A site built from an exposed strand edge, a helix and a charged loop poses a mixed chemical problem: a binder must satisfy backbone groups, cover nonpolar side chains and accommodate both signs of charge within a small area. Here the site belonged to an AsnC family protein from Pelagimonas varians, and the binder was a nanobody. All structures were computed, so every binding effect is a prediction rather than a measurement.

Target sequence: MTCLFVQIQCRPGTTYKVADEIALREFHSELYSTSGQYELLMKLYVPEDEDVGKYINAKLMDIDGIERTFTTLTFKAF

Starting nanobody: QVQLQESGGGLVAAGGSLRLSCAASGNFYSIPKMGWYRQAPGKERELVASINSYGITNYADSVKGRFTISRDNAKNTVYLAMASLKPEDTAVYYCAARVQLTDPSSYREIRFEEYWGQGTQVTVSS

Residues are numbered sequentially along each chain, without an antibody scheme. In the starting model, the binder's CDR3 residues Arg108, Ile110 and Phe112 paired backbone to backbone with target Thr71, Thr69 and Glu67. Binder Lys33, Glu109 and Glu114 formed salt bridges with target Asp64, Arg68 and Arg11, respectively. Each mutant was made from the baseline, meaning the best design so far, and compared with it.

Predicted binding by the P32G+Y54R mutant resembled that of the baseline, which was retained. In CDR1, Pro32 had rested against target Met61, whereas glycine only grazed Met61 and Asp62. In CDR2, Tyr54 had brushed Met61, and its replacement brought a positive charge near target Arg25. New contacts from binder Asn52 and Ser53 to the Met61 and Asp62 patch may have offset these drawbacks.

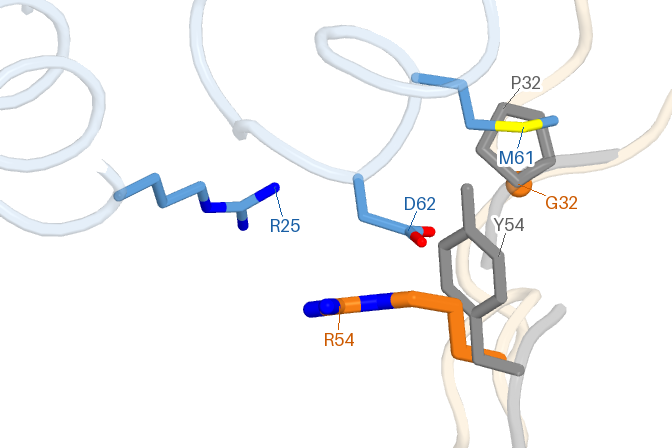
P32G+Y54R near target Arg25, Met61 and Asp62, with the old binder laid onto the new pose; old side chains are gray, new ones orange and target residues blue. Here and below, any dashes link polar atoms that lie close in one sampled model; some don't hold up in repeat predictions, and the text doesn't count them.

S105R+R108S was predicted to be strongly unfavorable for binding. In CDR3, Ser105 had lightly touched target Asp51, while Arg108 had lain against target Phe70 and paired with Thr71. The mutant could not be placed reliably on the target. Serine can make the same backbone bonds as arginine, so lost side-chain packing or new bulk and charge at position 105 were plausible causes.

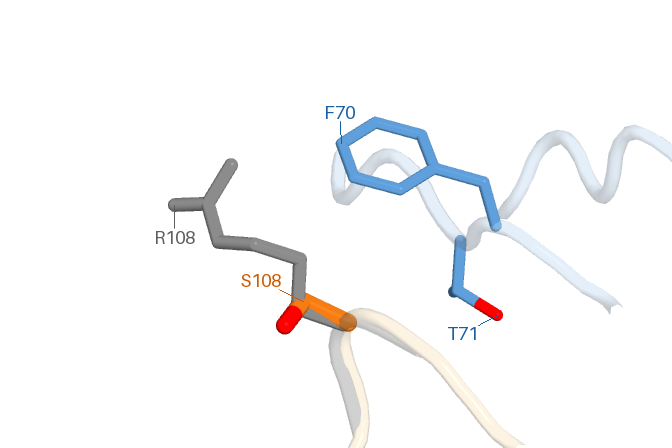
R108S beside target Phe70 and Thr71.

In the P32F+Y54F mutant, modeled recognition of the target was far poorer than in the baseline. Both original side chains had bordered target Met61, and no dependable complex emerged after their replacement. Phenylalanine may have crowded that patch or reshaped CDR1 at position 32, but this could not be separated from losing the hydroxyl at position 54.

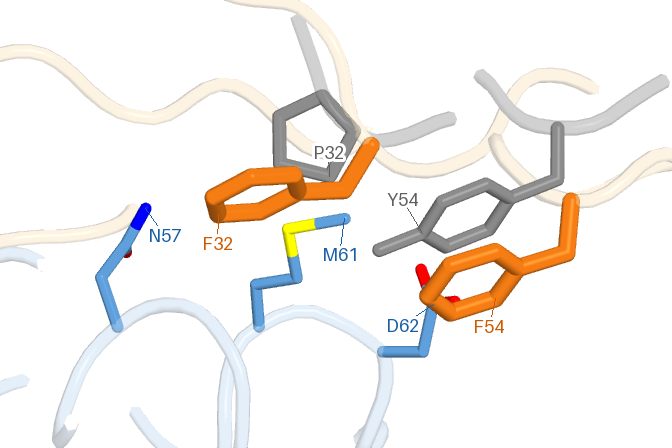
P32F+Y54F with target Asn57, Met61 and Asp62.

Mutant R98Y+F112L behaved in the calculations as a severely compromised binder. Binder Arg98 had hydrogen-bonded to the backbone of target Ile66, and Phe112 had covered target Met61 and Ile66. Arginine suits exposed carbonyls, and a phenyl ring spans more nonpolar surface than leucine, so either CDR3 change could have mattered. The mutant's own contacts remained uncertain.

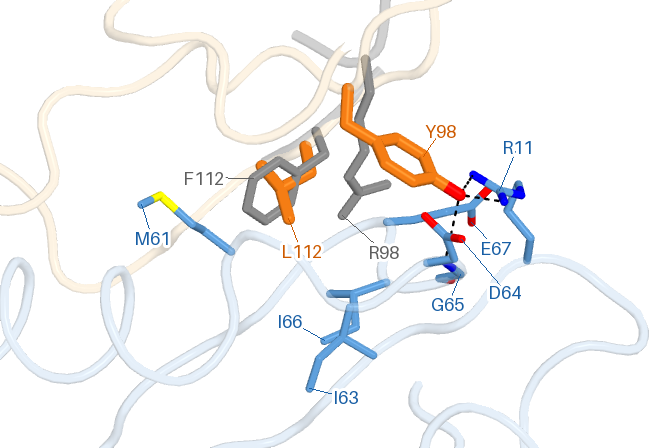
R98Y+F112L amid target Arg11, Met61 and Ile63 through Glu67.

The P32W+E114Y mutant was expected to bind less tightly than the baseline. Tryptophan kept the CDR1 contact with target Met61. In CDR3, Tyr114 leaned on target Arg11 and hydrogen-bonded to Asp64 and the Gly65 backbone, but the glutamate's salt bridge was gone. The added contacts apparently failed to repay the lost charge pair, the cost of housing tryptophan, or both.

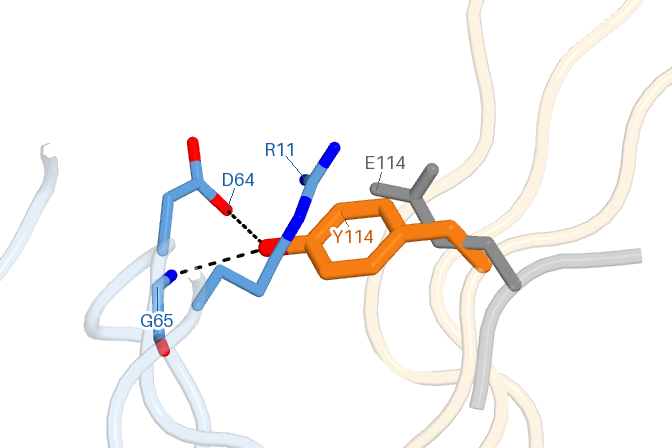
E114Y beside target Arg11, Asp64 and Gly65.

Computed binding by the P104S+Y107G mutant trailed that of the baseline. Binder Pro104 had fitted against Gly53, Lys54 and Asn57 of the target helix, while serine reached only Gly53. Binder Tyr107 had covered target Val52, Thr71 and Leu73; glycine lost that packing and a backbone hydrogen bond to Thr71. Together the substitutions probably buried less surface and loosened CDR3.

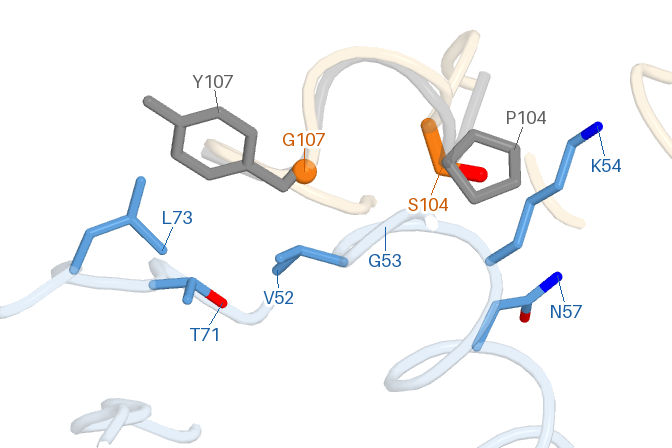
P104S+Y107G with target Val52, Gly53, Lys54, Asn57, Thr71 and Leu73.

E109I+I110L was about neutral for predicted binding and was not carried forward. Binder Ile109 gave up the salt bridge to target Arg68 but lay against both Arg68 and Phe70. Leu110 preserved the backbone pairing with target Thr69 and reached Ile56 as well as Asn57. Extra nonpolar contact, along with new hydrogen bonds from binder Lys33 and Asn52 to target Asp62, may have balanced the lost charge pair.

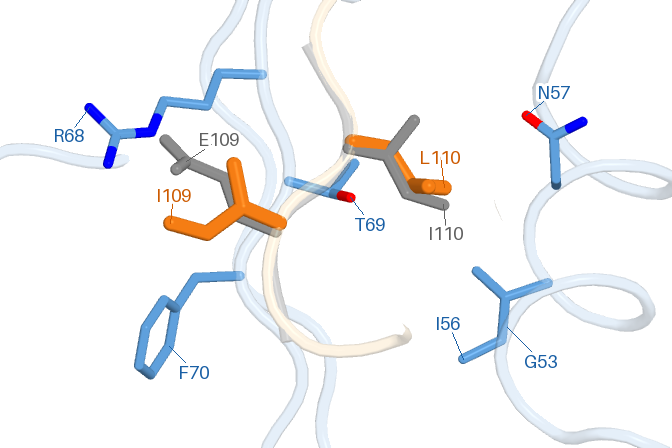
E109I+I110L among target Ile56, Asn57, Arg68, Thr69 and Phe70.

In the S30R+T102S mutant, predicted recognition of the target was greatly improved, and this design became the baseline. Ser30 in CDR1 had made no lasting contact, whereas arginine reached target Met61, presumably using its long aliphatic stem. Position 102 in CDR3 had no stable partner before or after. Nearby, however, binder Pro104 gained a backbone hydrogen bond to target Asn57 and Ser105 settled against target Lys54, while binder Tyr54 closed on Met61. Either substitution could have driven the gain.

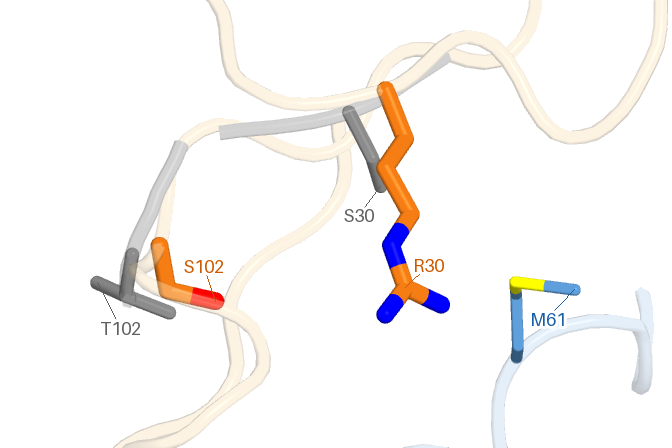
S30R+T102S with target Met61.

Mutant S105N+R108E behaved as an improved binder in the model, and both substitutions joined the baseline. The contacts did not explain why: binder residue 105 still met target Lys54, and residue 108 still paired with the Thr71 backbone. One possibility was that glutamate suited a target face bearing Lys54 and Arg68 better than arginine did, although the asparagine may also have contributed.

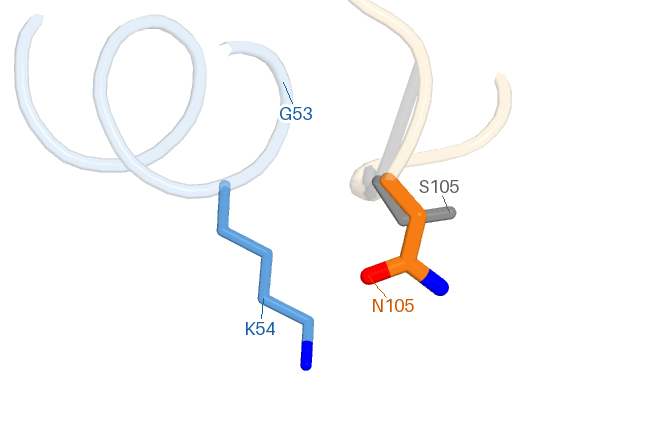
S105N beside target Gly53 and Lys54.

The P32V+N58K mutant was expected to bind about as well as the baseline, which therefore stood. Valine, compact and nonpolar like proline, maintained the CDR1 contact with target Met61. Position 58 in CDR2 made no persistent contact as either asparagine or lysine, consistent with the lack of effect.

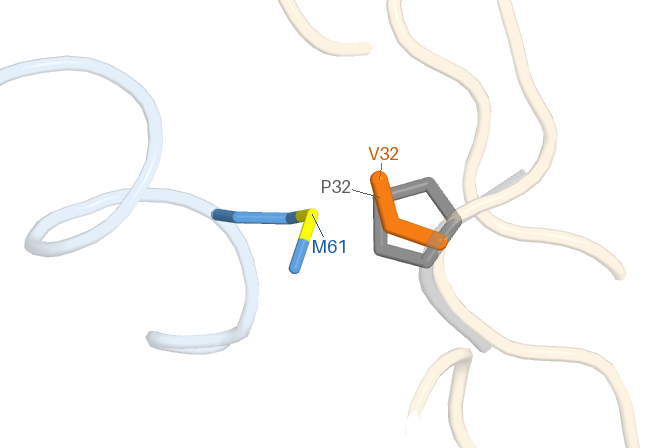
P32V against target Met61.

Predicted binding by the R30L+R98M mutant fell far behind that of the baseline. Binder Arg30 had covered target Met61, and Arg98, despite the nearby positive charge of target Arg11, had hydrogen-bonded to the backbones of Ile63 and Ile66. Methionine's side chain cannot donate those bonds. This echoed the earlier loss of Arg98, although neither mutant isolated that position or yielded a trustworthy complex.

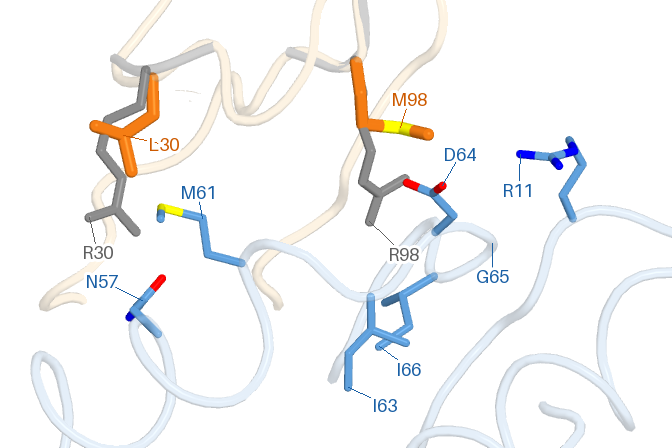
R30L+R98M laid onto the earlier design's pose, near target Arg11, Met61, Ile63 and Ile66.

D103Y+E108R was computed to be highly unfavorable for binding. In CDR3, Asp103 had only skimmed target Asn57, and Glu108 had paired with Thr71 through its backbone, so the old contacts offered little explanation, and new ones could not be assigned. Earlier baselines had tolerated Arg108, which cast suspicion on the bulky tyrosine or on the combined shift toward positive charge.

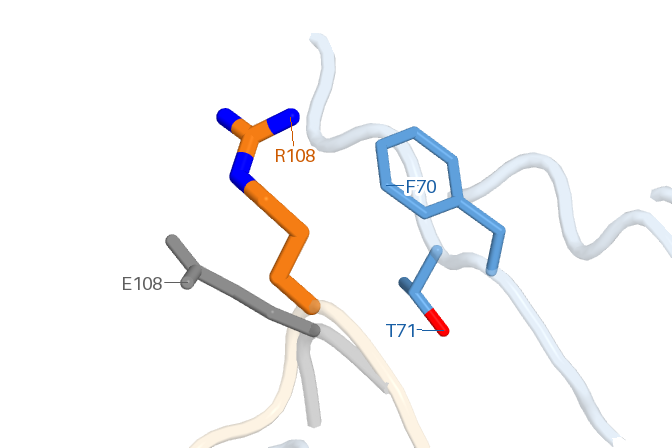
E108R beside target Phe70 and Thr71.

In the Y54L+D103T+E114W mutant, modeled recognition was much poorer than in the baseline. The substitutions removed an aromatic ring from target Met61, an acid near target Asn57 and the salt bridge to target Arg11. No convincing bound arrangement was found. Loss of that bridge fitted the earlier result involving E114Y, but any of the three changes could have been responsible.

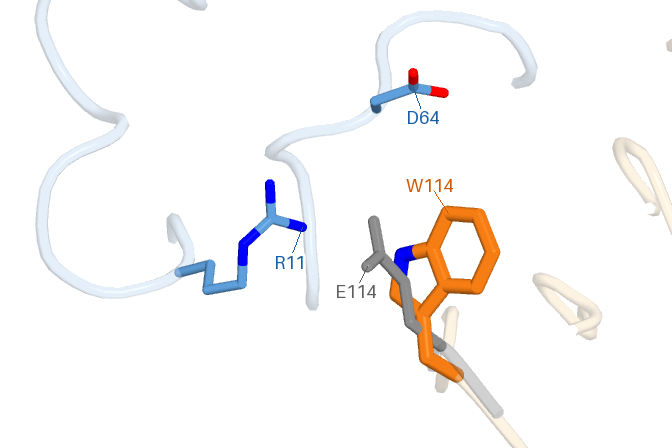
E114W near target Arg11 and Asp64.

Mutant R30K+P32Q+S53T was predicted to be a weaker binder than the baseline. Binder Lys30 scarcely reached target Met61, where arginine had packed. Gln32 kept the Met61 contact and added Asp62, while Thr53 in CDR2 stayed as peripheral as serine. Reduced cover from position 30, or a polar amide beside methionine, may have outweighed the hydrogen bonds gained elsewhere.

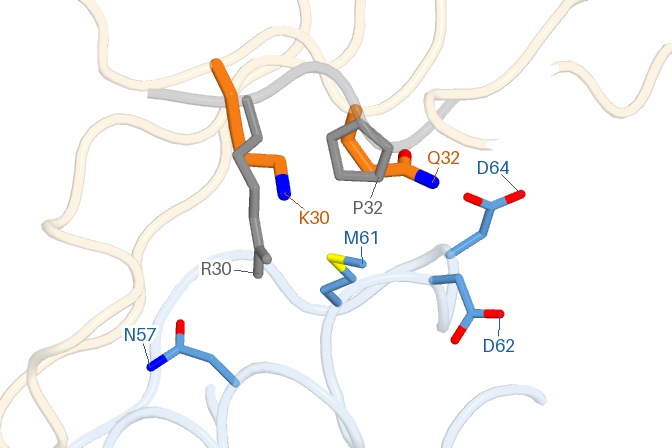
R30K+P32Q with target Asn57, Met61, Asp62 and Asp64.

The P32V+M34W+Y54S mutant was expected to bind more tightly than the baseline, and replaced it. Val32 preserved the packing against target Met61, and CDR1 position 34 had no steady contact as either residue. Ser54 surrendered tyrosine's contact with Met61, yet binder Asn52 now rested on target Asp62 and Ser53 hydrogen-bonded to it. Since P32V had appeared in a neutral mutant, a plausible reading was that the smaller Ser54 let CDR2 approach, or that Trp34 adjusted the loops from within.

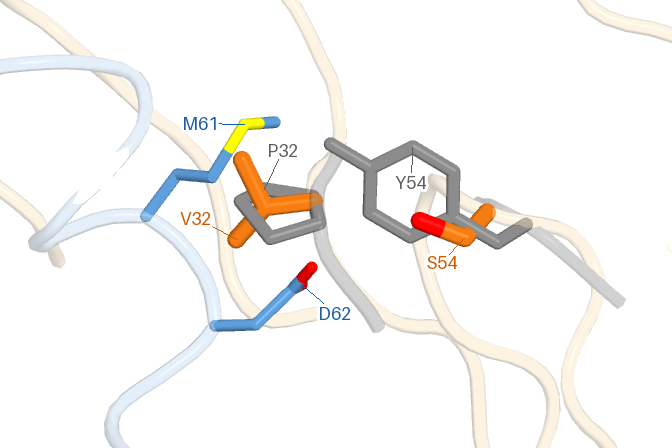
P32V+Y54S beside target Met61 and Asp62.

Computed binding by the P104Q+S106G mutant trailed that of the baseline by a wide margin. Binder Pro104 and Ser106 had both hydrogen-bonded through their backbones to target Asn57. Gln104 instead lay against target Lys54, and Gly106 lost steady contact. Binder Arg30 also shifted from Met61 to Asn57, and the bond from Ser53 to target Asp62 disappeared. Removing proline while adding glycine probably relaxed the CDR3 turn that had presented those backbone groups.

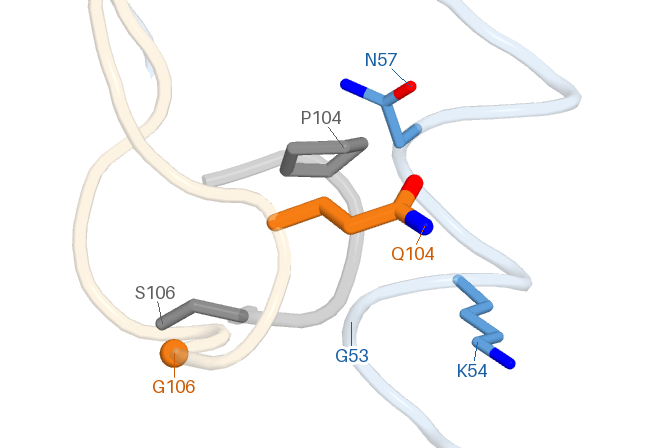
P104Q+S106G with target Gly53, Lys54 and Asn57.

The best design overall carried S30R+P32V+M34W+Y54S+T102S+S105N+R108E. Its interface was modeled with confidence, and its predicted binding far surpassed that of the starting nanobody.

Final nanobody: QVQLQESGGGLVAAGGSLRLSCAASGNFYRIVKWGWYRQAPGKERELVASINSSGITNYADSVKGRFTISRDNAKNTVYLAMASLKPEDTAVYYCAARVQLSDPNSYEEIRFEEYWGQGTQVTVSS

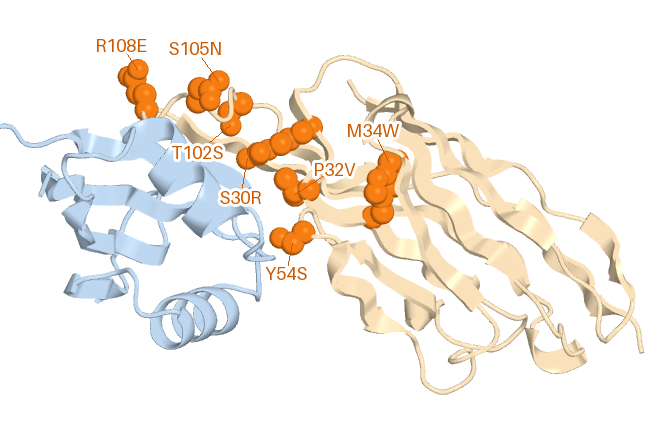
The whole final complex, with the target pale blue, the binder pale orange and side chains that differ from the start as orange spheres.

Taken together, the predictions favored a binder whose CDR3 paired with the target strand through the backbones of positions 108, 110 and 112. Large side chains flanked this pairing, with Tyr107 over target Val52 and Leu73 and Phe112 over target Met61 and Ile66, while position 110 accepted isoleucine or leucine. The preferred polar partners were Arg98 for the target loop's backbone, Glu114 for target Arg11, and a turn containing Pro104 and Ser106 for target Asn57. Asn105 and Glu108 were favored as a pair, whereas the salt bridge from position 109 appeared replaceable.

Around target Met61 and Asp62, the models favored a long arginine at binder position 30, compact proline or valine at 32, and close approach by Asn52 and Ser53. They disfavored mutants that put aromatic bulk at 32, replaced Arg98 or Glu114, made CDR3 more positive, or exchanged Pro104 while introducing glycine nearby. Because substitutions always came in groups, each single-position preference remained an inference.